# Editing a minibinder against TsaE

The binder covers a mixed surface on TsaE, a tRNA threonylcarbamoyladenosine biosynthesis protein from Acholeplasmataceae. An exposed strand edge offers backbone hydrogen bonds, a neighbouring helical region presents tyrosines, and acidic side chains lie around them. The 83-residue minibinder meets this surface with its first strand and third helix. All structures and outcomes here come from computation, not laboratory measurement.

Target sequence: MIKKTHHQSETIELGKWLGHKVKNQKAVILLEGDLGAGKTTFTKGIALGYGITRNISSPTFTIMKSYQVEEKQMHHLDLYRLDEHTEDYDLEEYIQEGDLVVIEWPNQAPQLIPLEYIKVKLTYLGDENREISITSVGKSYEKLGL

Starting binder: GELVFEVVNDPGLSPQEMIRNLIRQVERARAESTDPVLDQVFEDALAQLRRRLAAGDFHGAVRVFLRFPRKVLKRRREAWRAR

Structure prediction before any mutation:
């Protein structure tokens, strides 16, 4: 699907909708977009819809944050600054083990990307306006109606 | 409660400073835990991280640290299923 948003709160609400959609299954969500396109804002929405109450942030130099709530965990990876050391961190196994995995800048390490995923592309349209495309790859997500 | 674990790779910090940040997170999780089954999990992780700190081995420390939340979650899932 493709949606246009005109405020940060709308981007959060769309993320919340997606987070709720994946609440009861394993999911990998890839976030593509330039700096300032709203990837972390969308991730805040995803976390809220998934049931995580902690504040989501992606401070400069954070590679990864893991959030555990009851018996589930969410991994939030930001691969913008991760290149030559990717193999040293066993991130492929880490990604496979998360109940919800949200990856910003997935093209920085294409070898880490599983065969099936949800892809969210955020495009800056000026001011607070964004175009957000949500698609899926693989059979695991067909019943979600994306 | 909710637990948060974070890996930061800051070029303005030494490997030792970054490993100390990982250690502090495990220590915080231990201080908040009321599950005695996890006591050995925390102590094993801290011992391994302290060896990496002595060696200045940030990448090895990250590998140890990434496996630590897996062990905590495994125990939380076992406890959840036992209800």
């Amino acid at each position: 699907m493709i949606k246009k948003t005109h405020h940060q709160s709308e981007t959060i609400e769309l993320g919340k909708w997606l987070g709720h959609k994946v609440k009861n299954q394993k999911a990998v969500i890839l976030l593509e977009g330039d700096l300032g396109a709203g990837k972390t804002t969308f991730t805040k929405g995803i976390a809220l819809g998934y049931g995580i109450t902690r504040n989501i942030s992606s401070p400069t130099f954070t590679i990864m944050k893991s959030y555990q709530v009851e018996e589930k965990q969410m991994h939030h990876l930001d691969l913008y600054r991760l290149d030559e050391h990717t193999e040293d961190y066993d991130l492929e196994e880490y990604i496979q083990e998360g109940d919800l995995v949200v990856i910003e800048w997935p093209n920085q390490a294409p070898q880490l990307i599983p065969l099936e995923y949800i892809k969210v592309k955020l495009t800056y349209l000026g001011d607070e306006n964004r175009e957000i495309s949500i698609t899926s790859v693989g059979k695991s997500y067909e019943k979600l109606g994306l | 409660g909710e637990l948060v674990f974070e890996v930061v790779n800051d070029p303005g910090l030494s490997p030792q400073e970054m490993i100390r940040n990982l250690i502090r997170q495990v220590e915080r999780a231990r201080a908040e835990s009321t599950d005695p089954v996890l006591d050995q999990v925390f102590e094993d992780a801290l011992a391994q991280l302290r060896r990496r700190l002595a060696a200045g081995d940030f990448h090895g420390a990250v590998r140890v640290f990434l496996r630590f939340p897996r062990k905590v979650l495994k125990r939380r899932r076992e406890a959840w299923r036992a209800r």

At the outset, binder residues 3 to 9 run along target residues F61 to Q68, while the third helix reaches from target Y89 and Y94 to the loop carrying E70 and E71. Each step edits the current lead, meaning the best design so far, and is compared with it. Edited positions always belong to the binder.

## Step 1: D to T at position 10

Changing D to T at position 10 outperforms the starting design in silico. The aspartate in this loop rests against target F61, whereas threonine only grazes it. Elsewhere, binder H59 gains a hydrogen bond to target Y89, binder R63 meets the same ring, and binder V7 shifts from target M64 to I63. The local contact does not explain the gain, though these distant adjustments might. T10 is carried forward.

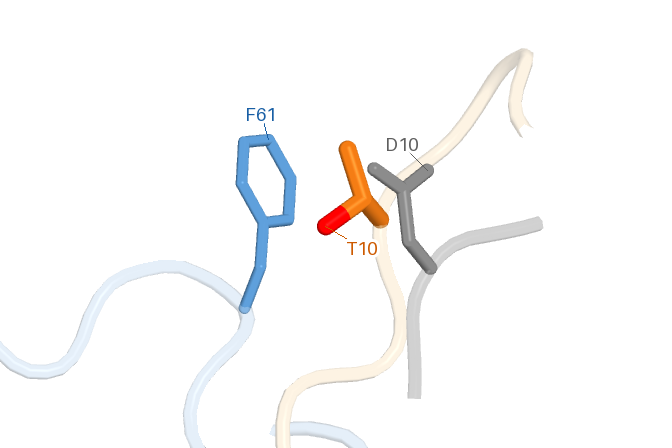
D to T at position 10 beside target F61, with the old side chain in gray, the new one in orange and target residues in blue. The close-ups each come from a single predicted structure, whose polar contacts are dashed; the text counts only contacts that most of the models share.

## Step 2: V to I at position 7

With V to I at position 7, the design ranks far worse. Valine sits in the first strand, pairing its backbone with target I63 and M64 and leaning on I63. The isoleucine variant cannot be placed reliably on the target. One possible reading is that the paired strands leave no room for an extra methyl group. V7 stays.

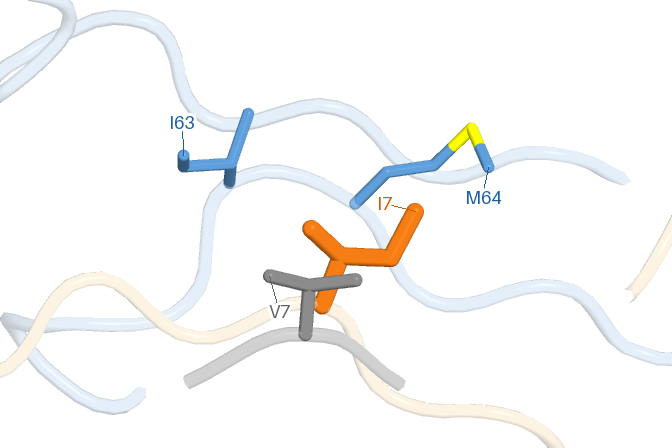
V to I at position 7, with target I63 and M64.

## Step 3: V to F at position 4 and F to I at position 5

Combining V to F at position 4 with F to I at position 5 is predicted to diminish binding sharply. In the current lead, V4 touches target K65 and Y67, while F5 pairs with the backbone of target S66 and lies against Q68. The variant has no dependable docked arrangement. Added bulk at one site or the lost ring at the other could disturb the strand, but their effects cannot be separated. Both edits are dropped.

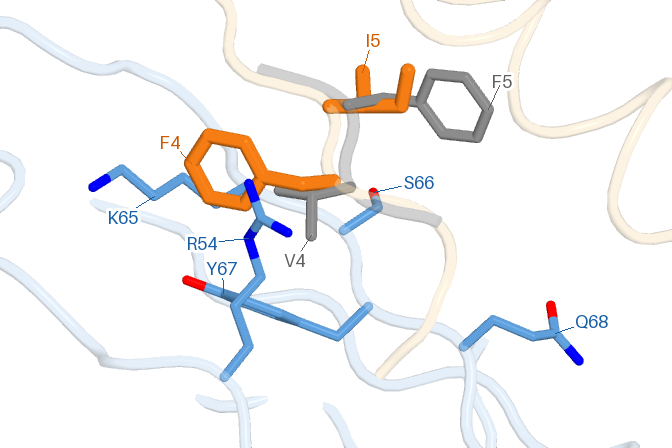
V to F at position 4 and F to I at position 5, with target R54 and K65 to Q68.

## Step 4: E to H at position 6

E to H at position 6 makes the modelled interaction much weaker. This strand glutamate lies against target K65 and forms a salt bridge with it. Histidine is mostly uncharged at neutral pH, so loss of that pairing is a plausible cause, although the variant's placement is too uncertain to show new contacts. E6 is retained.

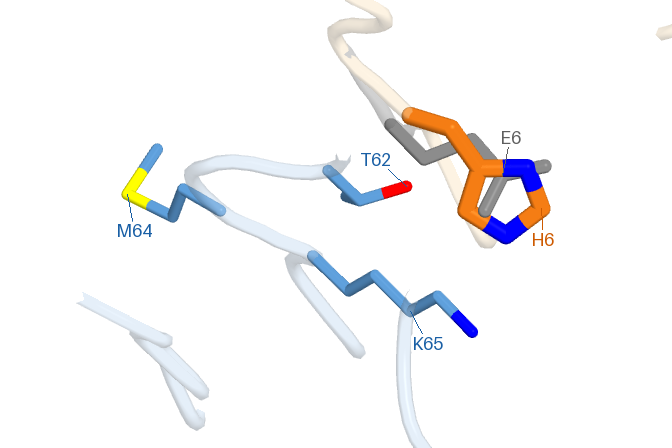
E to H at position 6, with target T62, M64 and K65.

## Step 5: L to Q at position 66

The design with L to Q at position 66 underperforms by a wide margin in silico. Leucine projects from the third helix onto target Y89 and Y94. Glutamine keeps Y94 but trades Y89 for target D90, and binder H59 loses its contacts with target H85 and Y89. A polar amide probably suits this aromatic patch poorly, since burying it costs hydrogen bonds to water. L66 stays.

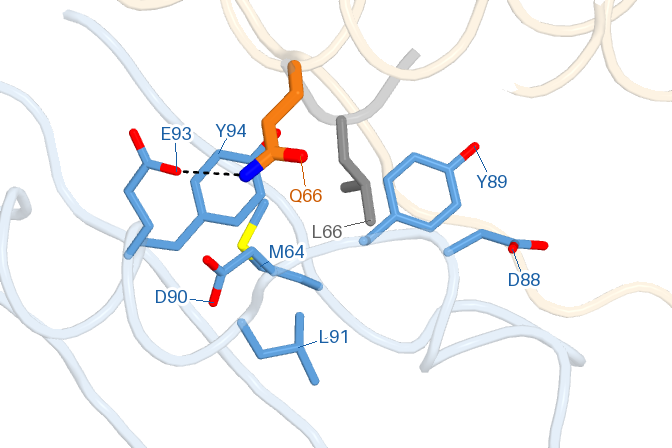
L to Q at position 66, among target residues including Y89, D90 and Y94.

## Step 6: F to R at position 5

F to R at position 5 is predicted to be very harmful. Phenylalanine pairs with the backbone of target S66 and touches Q68, while the arginine variant yields no trustworthy complex. Arginine could make the same backbone bonds, which suggests that the side chain matters, either at the interface or in the binder's own fold. The edit is discarded.

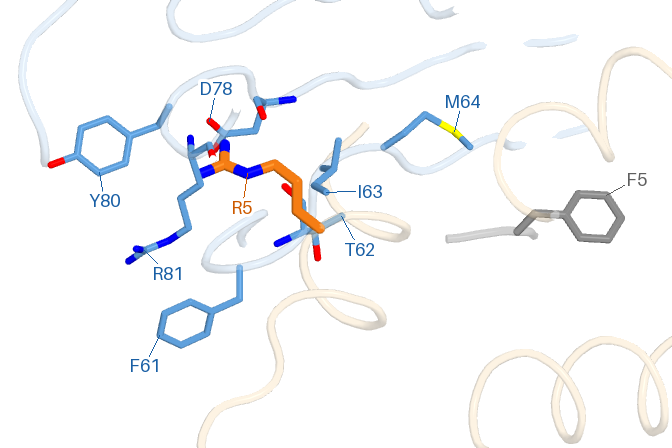
F to R at position 5, laid onto the earlier design's pose, with target F61 to M64, D78, Y80 and R81.

## Step 7: T to D at position 10 and L to M at position 73

Together, T to D at position 10 and L to M at position 73 rank better than the current lead. The restored aspartate rests on target F61 again. In the third helix, leucine touches target Q68, E71, K72 and Q73. Methionine keeps Q68 and Q73, exchanges the others for target S66 and Y67, and adds a hydrogen bond involving the backbone to Q68.

Its flexible, unbranched chain may fit the target strand more closely. This design differs from the start only at position 73, which points to methionine as the useful edit. It becomes the current lead.

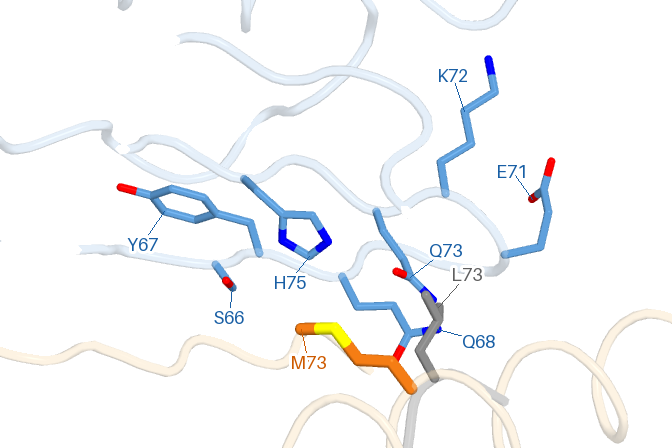
L to M at position 73, with target S66 to Q68, E71 to Q73 and H75.

## Step 8: P to M at position 69

P to M at position 69 is predicted to boost binding. Proline scarcely reaches target Y94, whereas methionine settles against it, and neighbouring binder R70 gains a backbone hydrogen bond to that tyrosine. Proline also lacks the amide hydrogen that a helix normally uses, so the benefit may reflect a more regular third helix as well as added packing. M69 is carried forward.

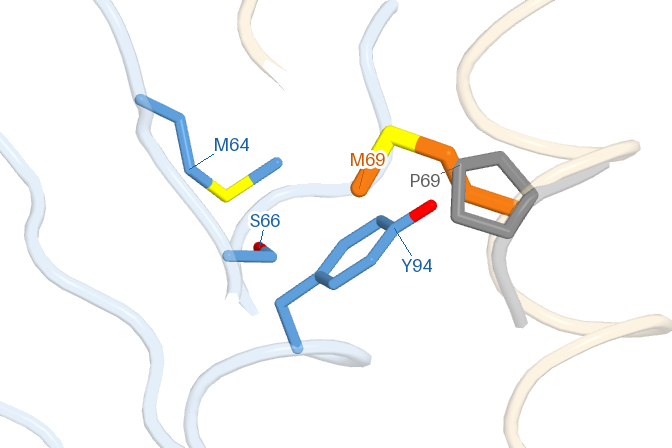
P to M at position 69, with target M64, S66 and Y94.

## Step 9: K to R at position 74 and R to K at position 77

Making K to R at position 74 and R to K at position 77 leaves the ranking about the same. At 74, a glancing contact with target Q73 gives way to a salt bridge with target E97. At 77, lysine keeps the bridge to target D99 but loses arginine's hydrogen bonds to the backbone of target E71 and E97. Gains and losses along the helix may cancel. Neither edit is kept.

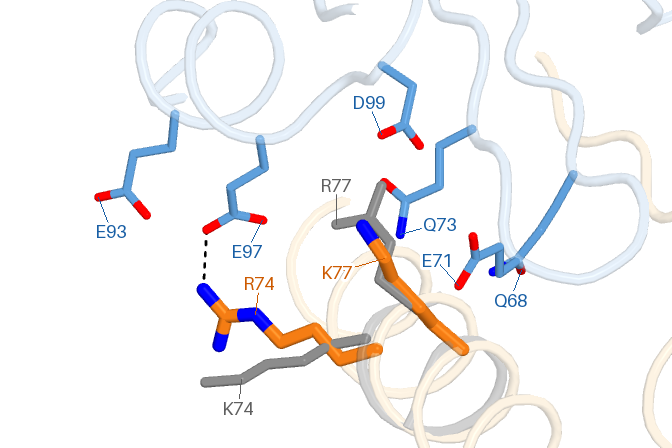
K to R at position 74 and R to K at position 77, near target E71, Q73, E97 and D99.

## Step 10: M to F at position 73

M to F at position 73 is predicted to be harmless, with no clear gain. Both side chains lie against target S66, Q68, Q73 and H75, while a backbone hydrogen bond moves from target Q73 to Q68. The site apparently accepts a ring that covers the same ground. M73 remains.

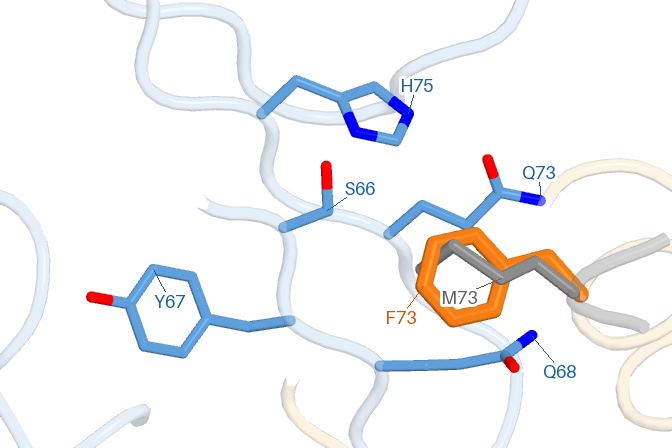
M to F at position 73, with target S66, Y67, Q68, Q73 and H75.

## Step 11: L to N at position 3

After L to N at position 3, the modelled interaction is essentially unchanged. Either residue pairs with target Q68 through its backbone, which probably explains why a polar side chain is tolerated here. Next door, binder E2 swaps its salt bridge with target R54 for hydrogen bonds to target T53. L3 stays.

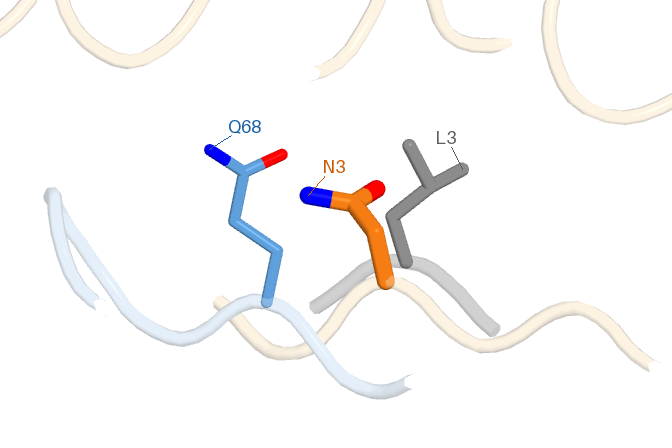
L to N at position 3, with target Q68.

## Step 12: L to M at position 3

L to M at position 3 ranks about level with the current lead. The backbone bond to target Q68 persists, supporting the idea that this strand position contributes chiefly through its main chain. The edit is not adopted.

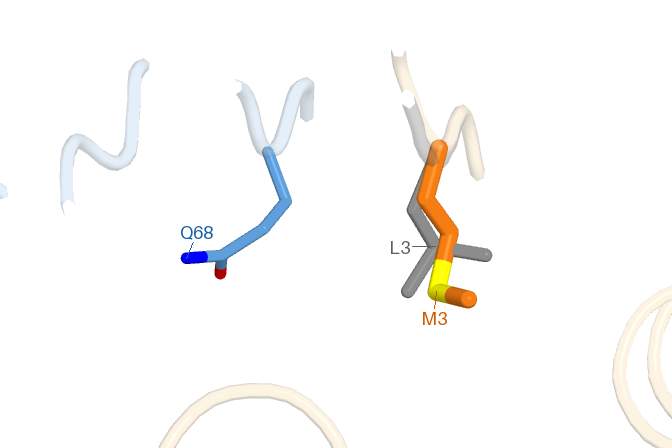
L to M at position 3, with target Q68.

## Step 13: M to V at position 69

M to V at position 69 makes little difference in silico. Valine touches target Y94 just as methionine does. The earlier gain here therefore seems to depend on replacing proline and reaching that tyrosine, with no special need for methionine's length. M69 is retained.

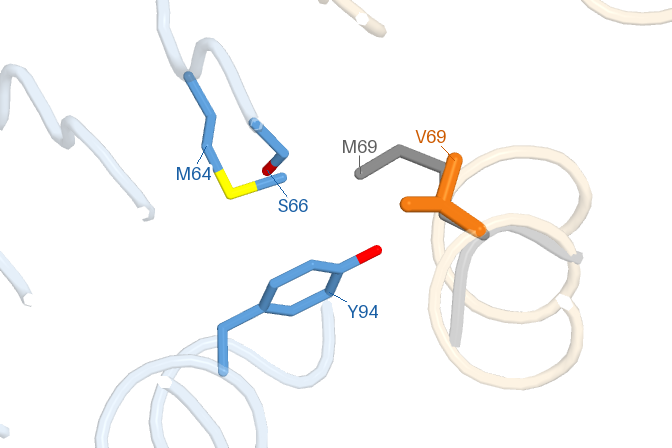
M to V at position 69, with target M64, S66 and Y94.

## Step 14: N to D at position 21 and W to Y at position 80

Pairing N to D at position 21 with W to Y at position 80 is predicted to be neutral. Position 21, in the first helix, makes no lasting target contact in either form. Near the end of the third helix, tyrosine preserves tryptophan's contacts with target E70 and E71 and adds a hydrogen bond to E70. Binder E6 meanwhile trades its bridge to target K65 for a hydrogen bond to target T62, so that bridge may be replaceable. Neither edit is carried forward.

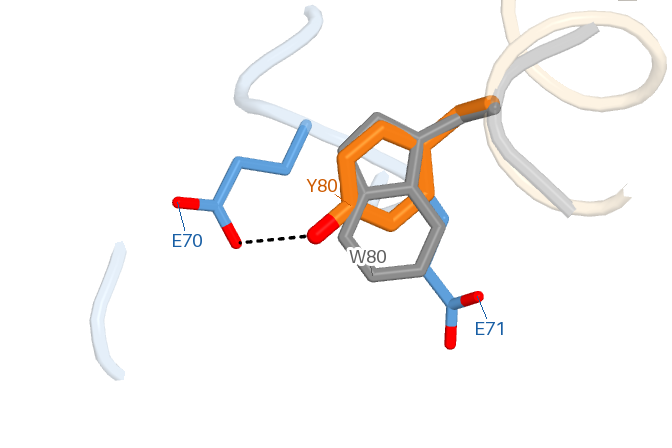
W to Y at position 80, with target E70 and E71.

## Step 15: L to F at position 66

With L to F at position 66, the design holds roughly the same rank. Phenylalanine keeps target Y89 and Y94 and also reaches M64 and L91, while binder R63 loses its packing against target D88 and Y89. Set beside the glutamine result, this suggests that hydrophobic character matters more here than exact shape. L66 stays.

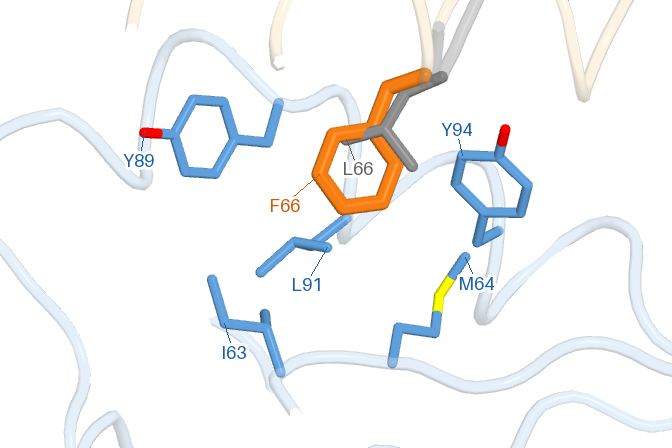
L to F at position 66, with target I63, M64, Y89, L91 and Y94.

## Step 16: W to Y at position 80

On its own, W to Y at position 80 leaves predicted binding about where it is. Both rings rest on target E70 and E71, and tyrosine again hydrogen bonds to E70. Such a bond may add little when water can satisfy the same groups. W80 remains.

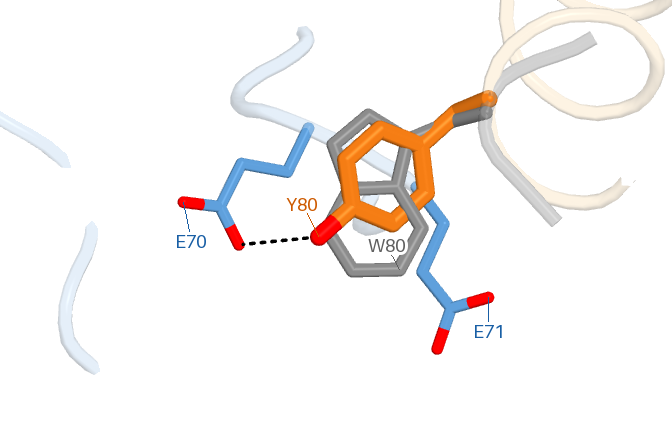
W to Y at position 80 as a single edit, with target E70 and E71.

## Step 17: V to I at position 8

V to I at position 8 is predicted to be harmless. Both residues lean on target F61, and the larger one finds no new partner. Neighbouring side chains in a strand point in opposite directions, which may explain why position 8 accepts an edit that position 7 does not. V8 stays.

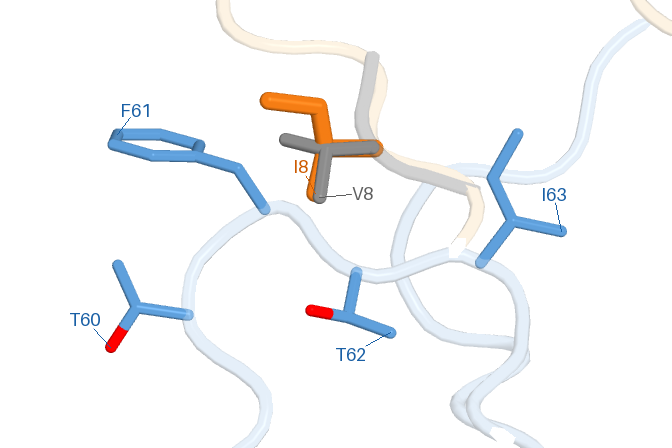
V to I at position 8, with target T60 to I63.

## Step 18: R to K at position 63

R to K at position 63 performs much like the current lead in silico. Lysine preserves both the positive charge and the packing against target D88 and Y89, so arginine's broader head group appears dispensable at this helix position. The edit is not kept.

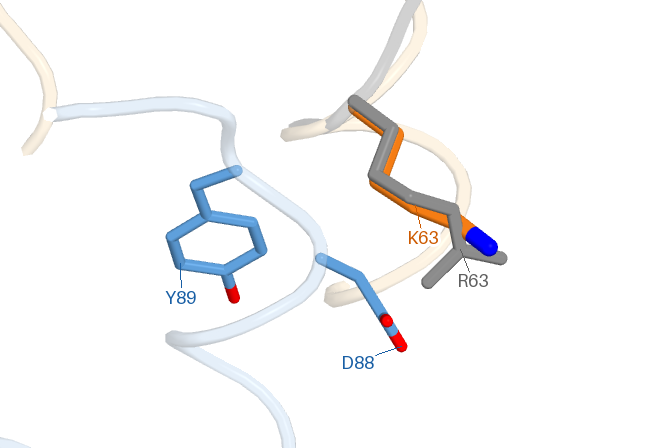
R to K at position 63, with target D88 and Y89.

## Step 19: V to I at position 4

With V to I at position 4, the modelled interaction gets stronger. Valine touches target K65 and Y67, whereas isoleucine touches target R54 and Y67. Binder F5 gains contacts with target S66 and Y94, and binder R70 bridges to target D90, although binder M69 loses target Y94. A slightly larger side chain that still favors a strand may seat this segment better. I4 is kept.

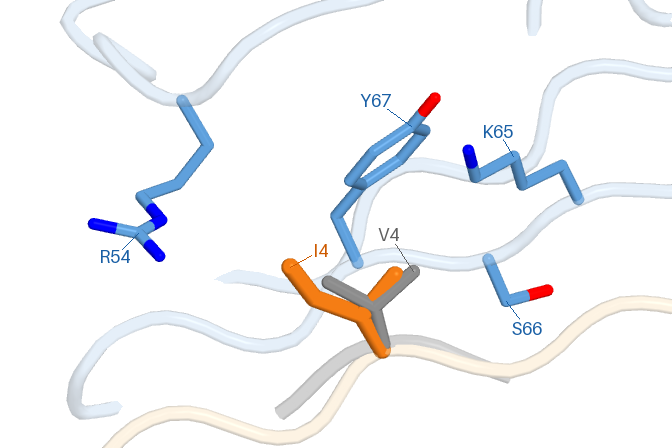
V to I at position 4, with target R54, K65, S66 and Y67.

## The resulting design

The best design overall comes from step 19 and ranks far better than the start, with a confidently predicted interface. It carries V to I at position 4, P to M at position 69 and L to M at position 73.

Final binder: GELIFEVVNDPGLSPQEMIRNLIRQVERARAESTDPVLDQVFEDALAQLRRRLAAGDFHGAVRVFLRFMRKVMKRRREAWRAR

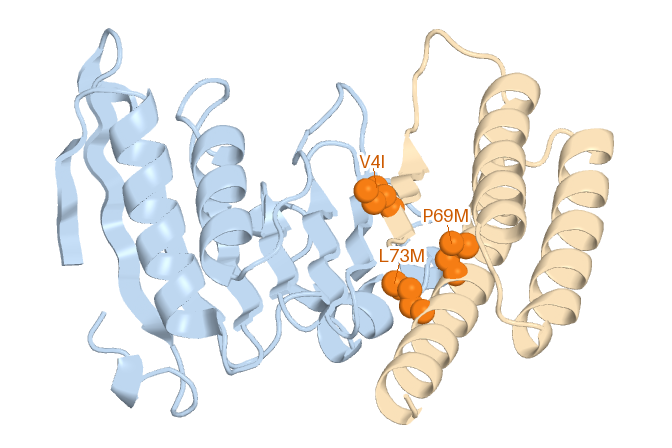
The whole final complex, with the target in pale blue, the binder in pale orange and side chains that differ from the start as orange spheres.

## What this target wants from a binder

The predictions favor a binder strand that pairs its backbone along target F61 to Q68. Within it, they prefer isoleucine at 4, phenylalanine at 5, glutamate at 6 and valine at 7. Positions 3 and 8 tolerate the alternatives tried.

On the third helix, they favor a hydrophobic leucine or phenylalanine at 66 against target Y89 and Y94, methionine or valine at 69, and methionine or phenylalanine at 73. Basic residues at 63, 70, 74 and 77 complement the target's acidic rim, and either tryptophan or tyrosine at 80 covers target E70 and E71.

The predictions argue against extra bulk at 7, arginine at 5, histidine at 6, the combination of phenylalanine at 4 with isoleucine at 5, a polar amide at 66 and proline at 69.